The target was a GIN domain-containing protein from Algoriphagus.

Target sequence: MKNQMTLLLFAVVLMTGCINRSDRSSDNFITEEVDIGNITALSINGIIDLRLQQGDAPAMEIKGEQDAIDGVKINTSGNRLEITYEAESGLFLNVKTPRITLTLTDLTELEFDGVGNFVMDEDFTIDAIKIRGSGIGNIQLGMDAKSIDARFDMMGNVKLSGSADSMILRNDGVGQIDAGQLIVQNLDLTSSGIGRIDVHCENELSISVNGIGSVSYSGNPTILKKEVNGIGKVTEK

Starting minibinder sequence: MEEEKSGFEFAEKIFYNSKENIVEVVDPEEFEEFGKVLEAASKRMLDELKKHAEEKNAYEKAKEAYKRFKEALLEYIRKKNQ

The two are predicted to dock like this:
Amino acid sequence: MKNQMTLLLFAVVLMTGCINRSDRSSDNFITEEVDIGNITALSINGIIDLRLQQGDAPAMEIKGEQDAIDGVKINTSGNRLEITYEAESGLFLNVKTPRITLTLTDLTELEFDGVGNFVMDEDFTIDAIKIRGSGIGNIQLGMDAKSIDARFDMMGNVKLSGSADSMILRNDGVGQIDAGQLIVQNLDLTSSGIGRIDVHCENELSISVNGIGSVSYSGNPTILKKEVNGIGKVTEK
Amino acid sequence: MEEEKSGFEFAEKIFYNSKENIVEVVDPEEFEEFGKVLEAASKRMLDELKKHAEEKNAYEKAKEAYKRFKEALLEYIRKKNQ
């Protein structure tokens, strides 16, 4: 897949002319706007805080000190946007990570491999989405989807809200998954992690717990499978 | 060389201190309290790792430290519940 590396260099050159700088308030904080194409697959790597919202046109805004903004590397290839934070060597005094606000029209794939907070401000309307999260921090997602395929290996909290017709949920992380506000019709849940998972399922529910901790469910579903092979329990609320 | 070594050590210290706090107060069968302790530990880890975001290979070192932390936490809880 060398085409992505070639497209990376080409895309970076095409996008450099669209960076705009806004007036600063009173400190070293600035806001840079980055033009991005139609993006439906998002990959985030490194130590980054990101706010994601759904809108009618794609847009990206990076806010922070110049050194932090300079560490943000952006690569586009087709419908995929990759954001990586690579800190510049030589300054370690009062490090502040950049804040990124991203607006997309649609999202079908989300990969987070990082340290920080990833937050959707609004529920996304989605047909099908694949979510892979790993790292340290917090993930908060709101979605109205037909299908969700999600896997988390996060040290921290994952909060899910909205609705889904079907969901595959796999947890290998340490912490909590709070998905009681995500109304799922058919849920297949496997947890091999450590901590608590809350879910809401209204039709068919399958649960396997191989790790340490508890699963709490609501919604009066039909239980297709309930296995506890680790230390913990499955309880109905 | 010194910078890389320092960065690795800060990540392990962050996770090691968090493990100690978790293991002192955690009863896995008290799952509401367990969840609160994990949430507090993850917030502390996140805040500390962000302070070291400029360290060379900071993210890669944090990932390795998290893996070791998860393994150690699993082992501790398994032993405590024998």
């Amino acid at each position: 897949m060398k085409n992505q590396m070639t497209l990376l260099l080409f895309a970076v050159v095409l996008m450099t002319g669209c960076i705009n700088r806004s007036d600063r308030s009173s400190d070293n904080f600035i806001t840079e706007e980055v033009d991005i194409g139609n993006i439906t697959a998002l990959s985030i790597n490194g130590i980054i805080d990101l706010r994601l919202q759904q809108g009618d046109a794609p847009a990206m805004e990076i806010k922070g000190e110049q050194d932090a903004i300079d560490g943000v590397k952006i690569n586009t290839s087709g419908n995929r946007l990759e954001i990586t934070y690579e800190a510049e060597s030589g300054l370690f005094l009062n490090v502040k990570t950049p804040r990124i606000t991203l607006t997309l029209t649609d999202l079908t794939e989300l990969e987070f491999d990082g340290v920080g907070n990833f937050v959707m401000d609004e529920d996304f309307t989605i047909d099908a989405i694949k979510i892979r999260g790993s790292g340290i921090g917090n993930i908060q997602l709101g979605m109205d989807a037909k299908s969700i395929d999600a896997r988390f290996d996060m040290m921290g909290n994952v909060k899910l809200s909205g609705s889904a017709d079907s969901m595959i949920l796999r947890n290998d992380g340490v912490g909590q998954i709070d998905a009681g506000q995500l109304i799922v019709q058919n849920l297949d849940l496997t947890s091999s992690g450590i901590g608590r998972i809350d879910v809401h399922c209204e039709n068919e529910l399958s649960i396997s717990v191989n790790g340490i901790g508890s699963v709490s469910y609501s919604g009066n579903p039909t239980i297709l499978k309930k296995e506890v092979n680790g230390i913990g329990k499955v309880t109905e609320k | 060389m010194e910078e890389e070594k320092s960065g690795f050590e800060f990540a392990e210290k962050i996770f090691y201190n968090s493990k100690e706090n978790i293991v002192e107060v955690v009863d896995p069968e008290e799952f509401e309290e367990f969840g609160k302790v994990l949430e507090a530990a993850s917030k502390r880890m996140l805040d500390e790792l962000k302070k070291h975001a400029e360290e060379k290979n900071a993210y890669e070192k944090a990932k390795e430290a998290y893996k070791r932390f998860k393994e150690a936490l699993l082992e501790y809880i398994r032993k405590k519940n024998q």

All structures and binding outcomes here were computed, and none was checked by experiment.

Design 1 combined p.Glu39Ser and p.Ala53Ile. The binder's Glu39 had packed against target Asn157 and hydrogen-bonded to target Gln176, while its loop residue Ala53 rested on target Ile47. Predicted affinity following these mutations turned out lower. No reliable pose emerged, leaving the cause open.

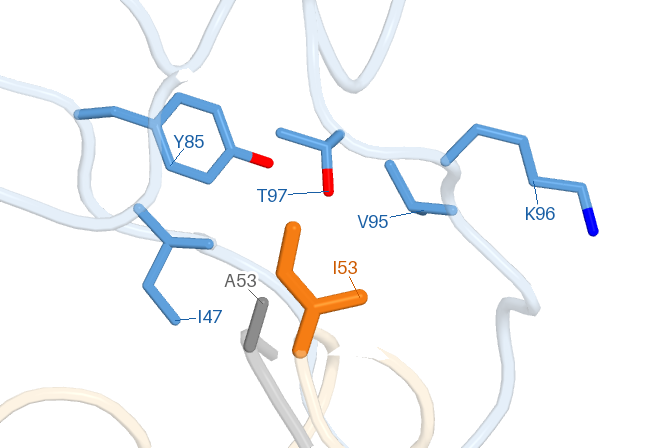
p.Ala53Ile with target Ile47, Val95 and Thr97, showing the old side chain in gray, the new in orange and the target in blue. The close-ups each come from a single predicted structure, whose polar contacts are dashed; a bond that most other predictions lack is treated as absent in the text.

Design 2 made p.Lys63Ile and p.Ile77Gln in helix 3, where Lys63 had formed a salt bridge with target Asp113 and Ile77 had contacted target Ile212. Upon these mutations, the complex was predicted to form less readily. The pose was uncertain, but isoleucine could not have kept the salt bridge.

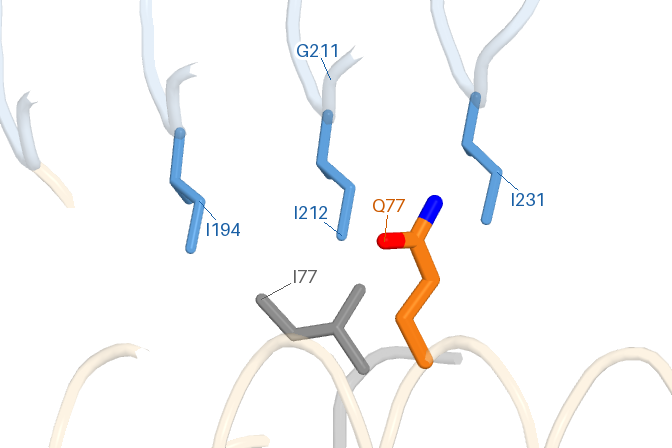
p.Ile77Gln overlaid on the baseline pose, with target Ile194, Ile212 and Ile231.

Design 3 paired p.Lys63Asp with p.Leu74Ala, replacing the same lysine and a leucine lying against target Ile194 and Ile212. Predicted binding was far weaker. Without a dependable structure, repulsion from target Asp113 and lost hydrophobic contact were only plausible explanations.

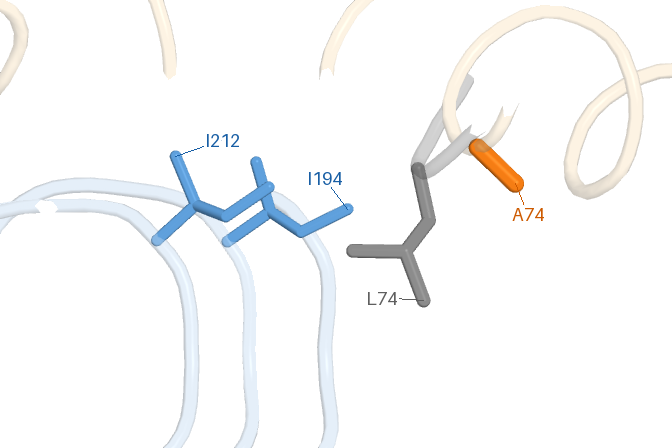
p.Leu74Ala overlaid on the baseline pose, with target Ile194 and Ile212.

Design 4 introduced p.Glu32Lys and p.Ala62Ser. Glu32 in helix 2 had grazed target Arg196, and Ala62 in helix 3 had grazed target Ile136. Computed affinity turned out lower. The binder could not be placed with confidence, though a lysine near an arginine may have been unfavorable.

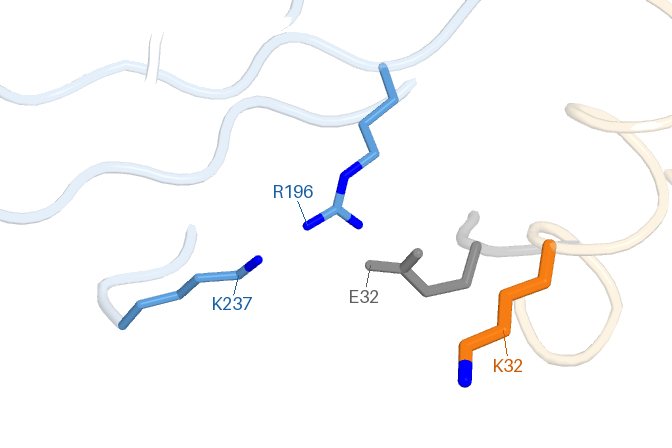
p.Glu32Lys overlaid on the baseline pose, with target Arg196 and Lys237.

Design 5 carried p.Ser18Thr and p.Ala62Gly. Ser18 in helix 1 had no lasting target contact, and Ala62 lay at the edge of target Ile136. The modelled complex formed more readily, and this became the baseline. Thr18 stayed clear of the target and Gly62 still only brushed target Ile136, so the contacts did not explain the gain.

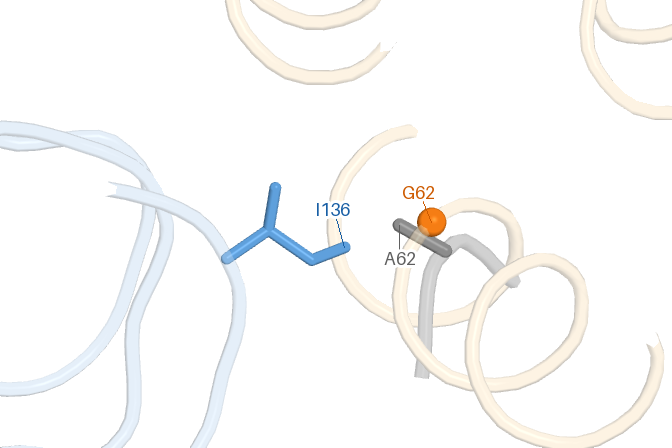
p.Ala62Gly with target Ile136.

Design 6 added p.Ala53Ile and p.Ile77Gln to that baseline, at residues resting on target Ile47 and Ile212, respectively. Binding afterwards was predicted to be weaker. Ile53 also reached target Tyr85, and Gln77 hydrogen-bonded to the backbone of target Gly211, but the binder's Leu74 left target Ile212. The extra loop bulk may have shifted the binder's seating.

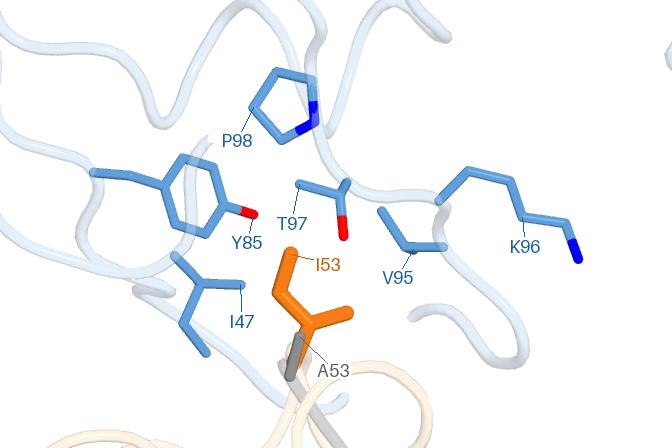
p.Ala53Ile with target Ile47, Tyr85 and Val95.

Design 7 combined p.Glu39Ser and p.Tyr59Phe. In the baseline, Glu39 hydrogen-bonded to target Asn157. Tyr59 in helix 3 covered target Gly46, Ile47 and Asp113 through Val115, hydrogen-bonding to the side chain and backbone of that aspartate. Predicted affinity turned out lower. Phe59 kept the packing, but both positions lost their hydrogen bonds, a possible joint cost.

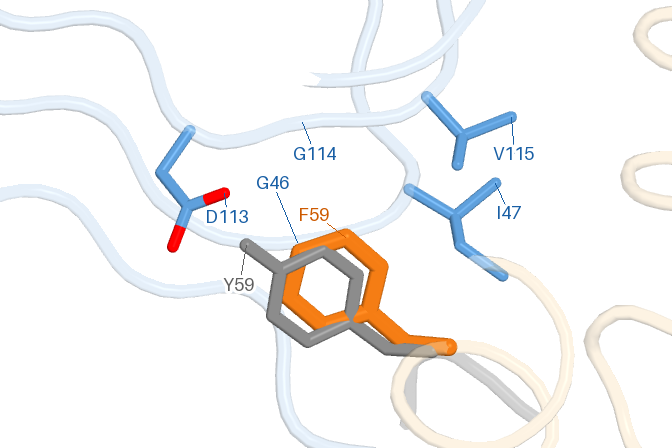
p.Tyr59Phe with target Gly46, Ile47, Asp113, Gly114 and Val115.

Design 8 joined p.Ala53Ile to p.Tyr59Phe, changing two residues that both touched target Ile47. The complex was expected to form less readily. Ile53 spread onto target Tyr85, Val95 and Thr97, while Phe59 lost target Ile47 and the tyrosine's hydrogen bonds. Since Phe59 had kept that packing in design 7, the larger Ile53 may have displaced it.

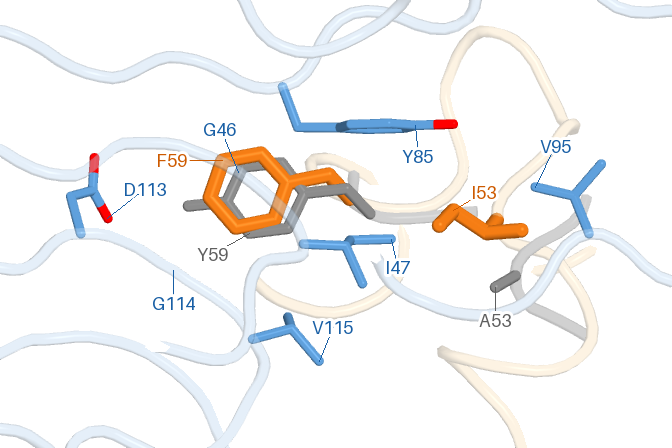
p.Tyr59Phe and p.Ala53Ile with target Ile47, Tyr85, Val95 and Asp113.

Design 9 made p.Phe34Leu and p.Gly35Pro in helix 2. Phe34 had leaned on target Ile194, and Gly35 had scarcely reached target Gln176. Predicted binding was far stronger, and both mutations entered the baseline. Leu34 made only light contacts, while Pro35 packed against target Gln176 and Arg196. The binder's Phe15, Val26 and Phe31 gained target Met155, Ile212 and Ile231, respectively, though some packing elsewhere was lost. A smaller side chain beside a rigid proline may have let the binder settle closer, but their contributions could not be separated.

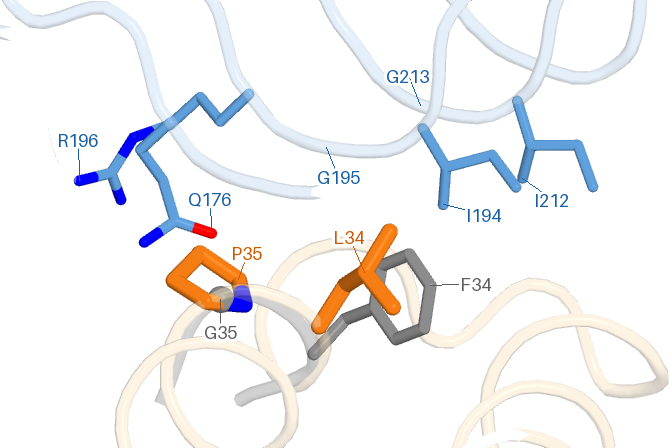
p.Phe34Leu and p.Gly35Pro with target Gln176, Ile194, Gly195 and Arg196.

Design 10 combined p.Tyr59Phe and p.Ile77Gln. Tyr59 now hydrogen-bonded to target Asp113 and Gly114, and Ile77 lay against target Ile194 and Ile212. Computed affinity turned out higher, making this the baseline. Phe59 kept its packing without the hydrogen bonds. Gln77 bonded to the backbone of target Asn210 and rested on target Gly211 and Ile212, while the binder's Tyr66 and Asn81 gained target Ile136 and Ile231. Both mutations had appeared in poorer designs, so their value probably depended on the accompanying mutations or the remodelled helix 2.

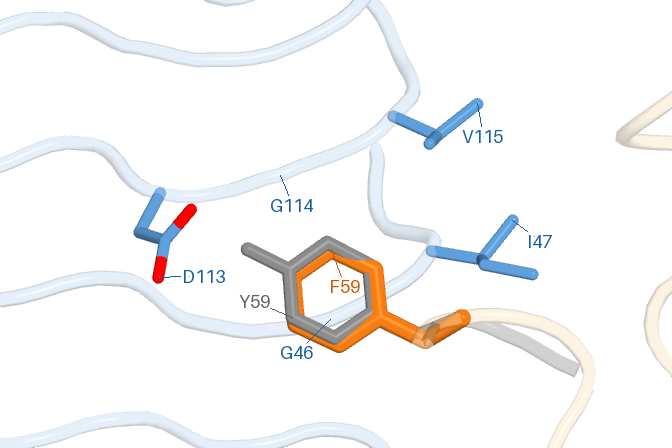
p.Tyr59Phe with target Gly46, Ile47, Asp113, Gly114 and Val115.

Design 11 introduced p.Leu38Phe and p.Ala53Ile. Leu38 in helix 2 had sat on target Val174 and Gly175, and Ala53 on target Ile47. The complex was predicted to form far less readily. No trustworthy pose was obtained, but enlarging both side chains could have crowded the interface.

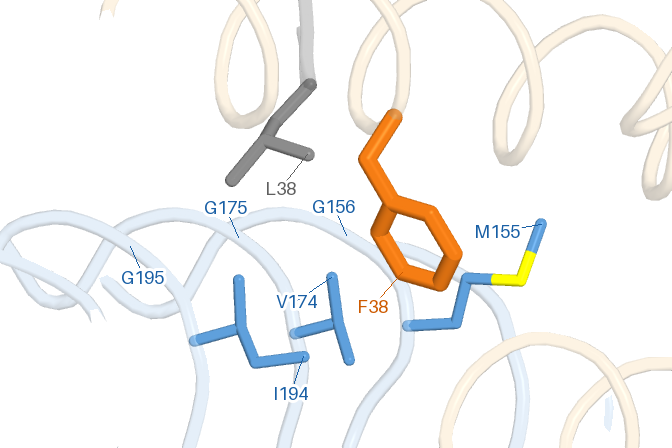
p.Leu38Phe with target Met155, Val174, Gly175 and Ile194.

Design 12 paired p.Leu38Phe, over target Val174 and Gly175, with p.Asn81Gln, where the asparagine near the end of helix 3 had touched target Ile231. Modelled binding was far weaker. Phe38 extended to target Ile194 and Gly195, and Gln81 hydrogen-bonded to the backbone of target Asn229. However, the binder's Val26, Leu34 and Pro35 lost packing, suggesting that the ring might have wedged its neighbors away.

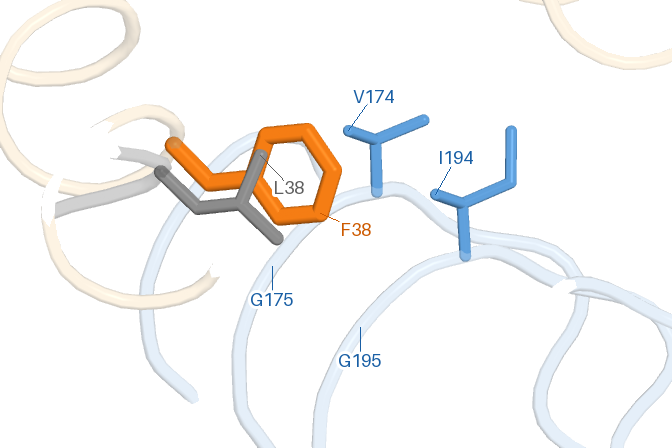
p.Leu38Phe with target Val174, Gly175, Ile194 and Gly195.

Design 13 combined p.Leu38Phe, at the same site, with p.Lys56Pro, at a loop position without a persistent target contact. Predicted affinity turned out lower. Phe38 again reached target Ile194 and Gly195, and Pro56 met target Ser89, but the binder's Phe69 left target Met155. Every design with Phe38 had fallen short, hinting that this glycine-rich surface suited leucine better than a rigid ring.

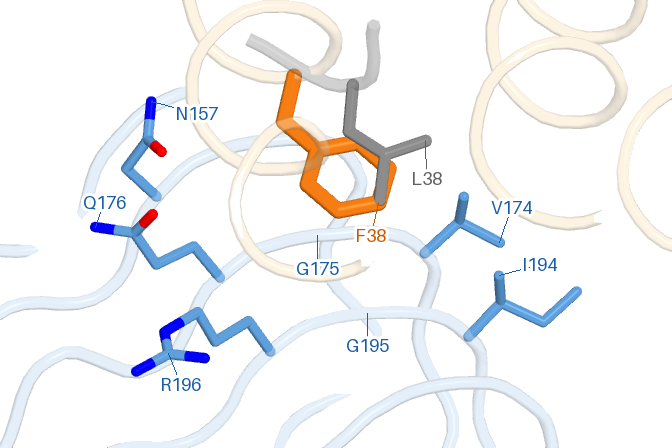
p.Leu38Phe with target Val174, Gly175, Gln176, Ile194 and Gly195.

Design 14 carried p.Ser42Thr and p.Lys63Ile. Ser42 in helix 2 had nestled against target Met155, and Lys63 had paired with target Asp113. The computed complex formed far less readily. Thr42 contacted target Gly156 instead, and Ile63 traded the salt bridge for packing on target Gly135. The binder's Leu34, Leu49 and Asn81 also lost contacts. Either the added methyl group or the missing charge could have been responsible.

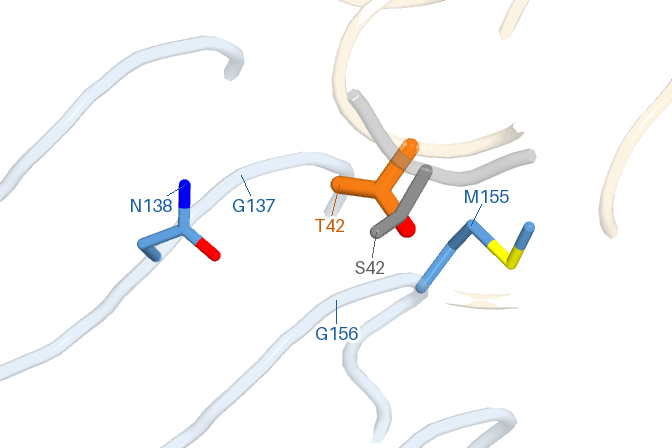
p.Ser42Thr with target Gly137, Asn138, Met155 and Gly156.

Design 15 joined p.Ser42Thr, beside target Met155, to p.Lys43Asp, whose lysine had no stable partner on the target. Binding was predicted to be far weaker. Thr42 again moved to target Gly156, and the binder's Phe69 lost target Met155. Asp43 did not engage the target, making the branched threonine the likelier cause, although aspartate could also have destabilized the helix.

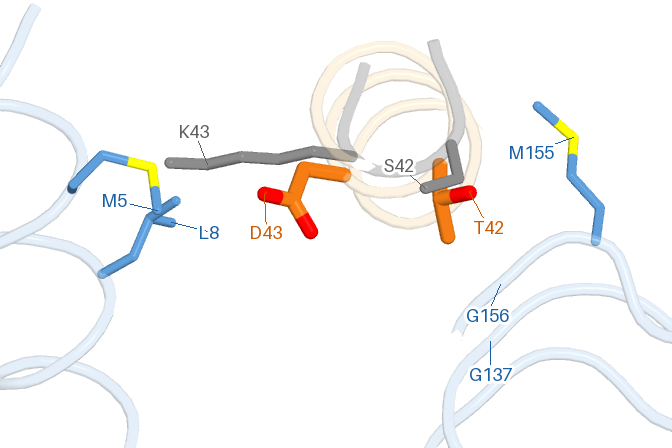
p.Ser42Thr and p.Lys43Asp with target Gly137, Met155 and Gly156.

Design 16 combined p.Ser42Thr and p.Ala53Ile, at the small residues facing target Met155 and Ile47. Expected affinity turned out far lower. The pose was unresolved, but both mutations had accompanied a decline in every pairing, consistent with little spare room at either site.

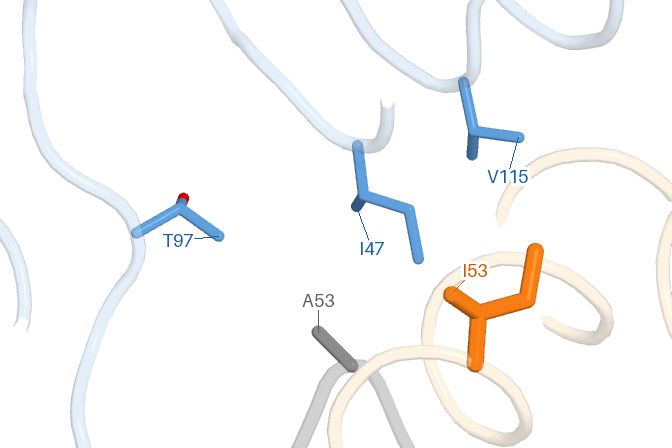
p.Ala53Ile overlaid on the baseline pose, with target Ile47, Thr97 and Val115.

Design 10 was the best overall, with a confidently modelled interface and far stronger predicted binding than the start. It carried p.Ser18Thr, p.Phe34Leu, p.Gly35Pro, p.Tyr59Phe, p.Ala62Gly and p.Ile77Gln.

Final sequence: MEEEKSGFEFAEKIFYNTKENIVEVVDPEEFEELPKVLEAASKRMLDELKKHAEEKNAFEKGKEAYKRFKEALLEYQRKKNQ

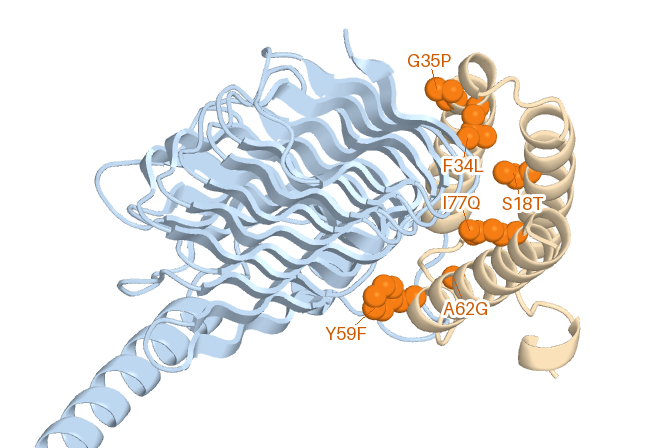
The final complex, with the target in pale blue, the binder in pale orange and side chains differing from the start as orange spheres.

The predictions favored close hydrophobic packing of helices 2 and 3 across the target's glycine-rich strands. Binder Leu38 covered target Val174 and Gly175, Leu46 and Leu49 covered target Val115, Tyr66 and Phe69 covered target Met155, and Leu73 covered target Ile194. Charged partners completed the site, with binder Lys50, Lys63 and Lys70 facing target Asp49, Asp113 and Asp153, and binder Glu32 facing target Arg196.

Because mutations came in pairs, individual preferences remained inferences. On the binder, the models favored Leu34 together with Pro35, small residues at 42, 53 and 62, and an aromatic ring at 59. Phe59 with Gln77 was favored as a pair, tested only after helix 2 had changed. The changes to avoid were added bulk at 38, branching at 42 or 53 and loss of the positive charge at 63, even when the replacement touched more of the target.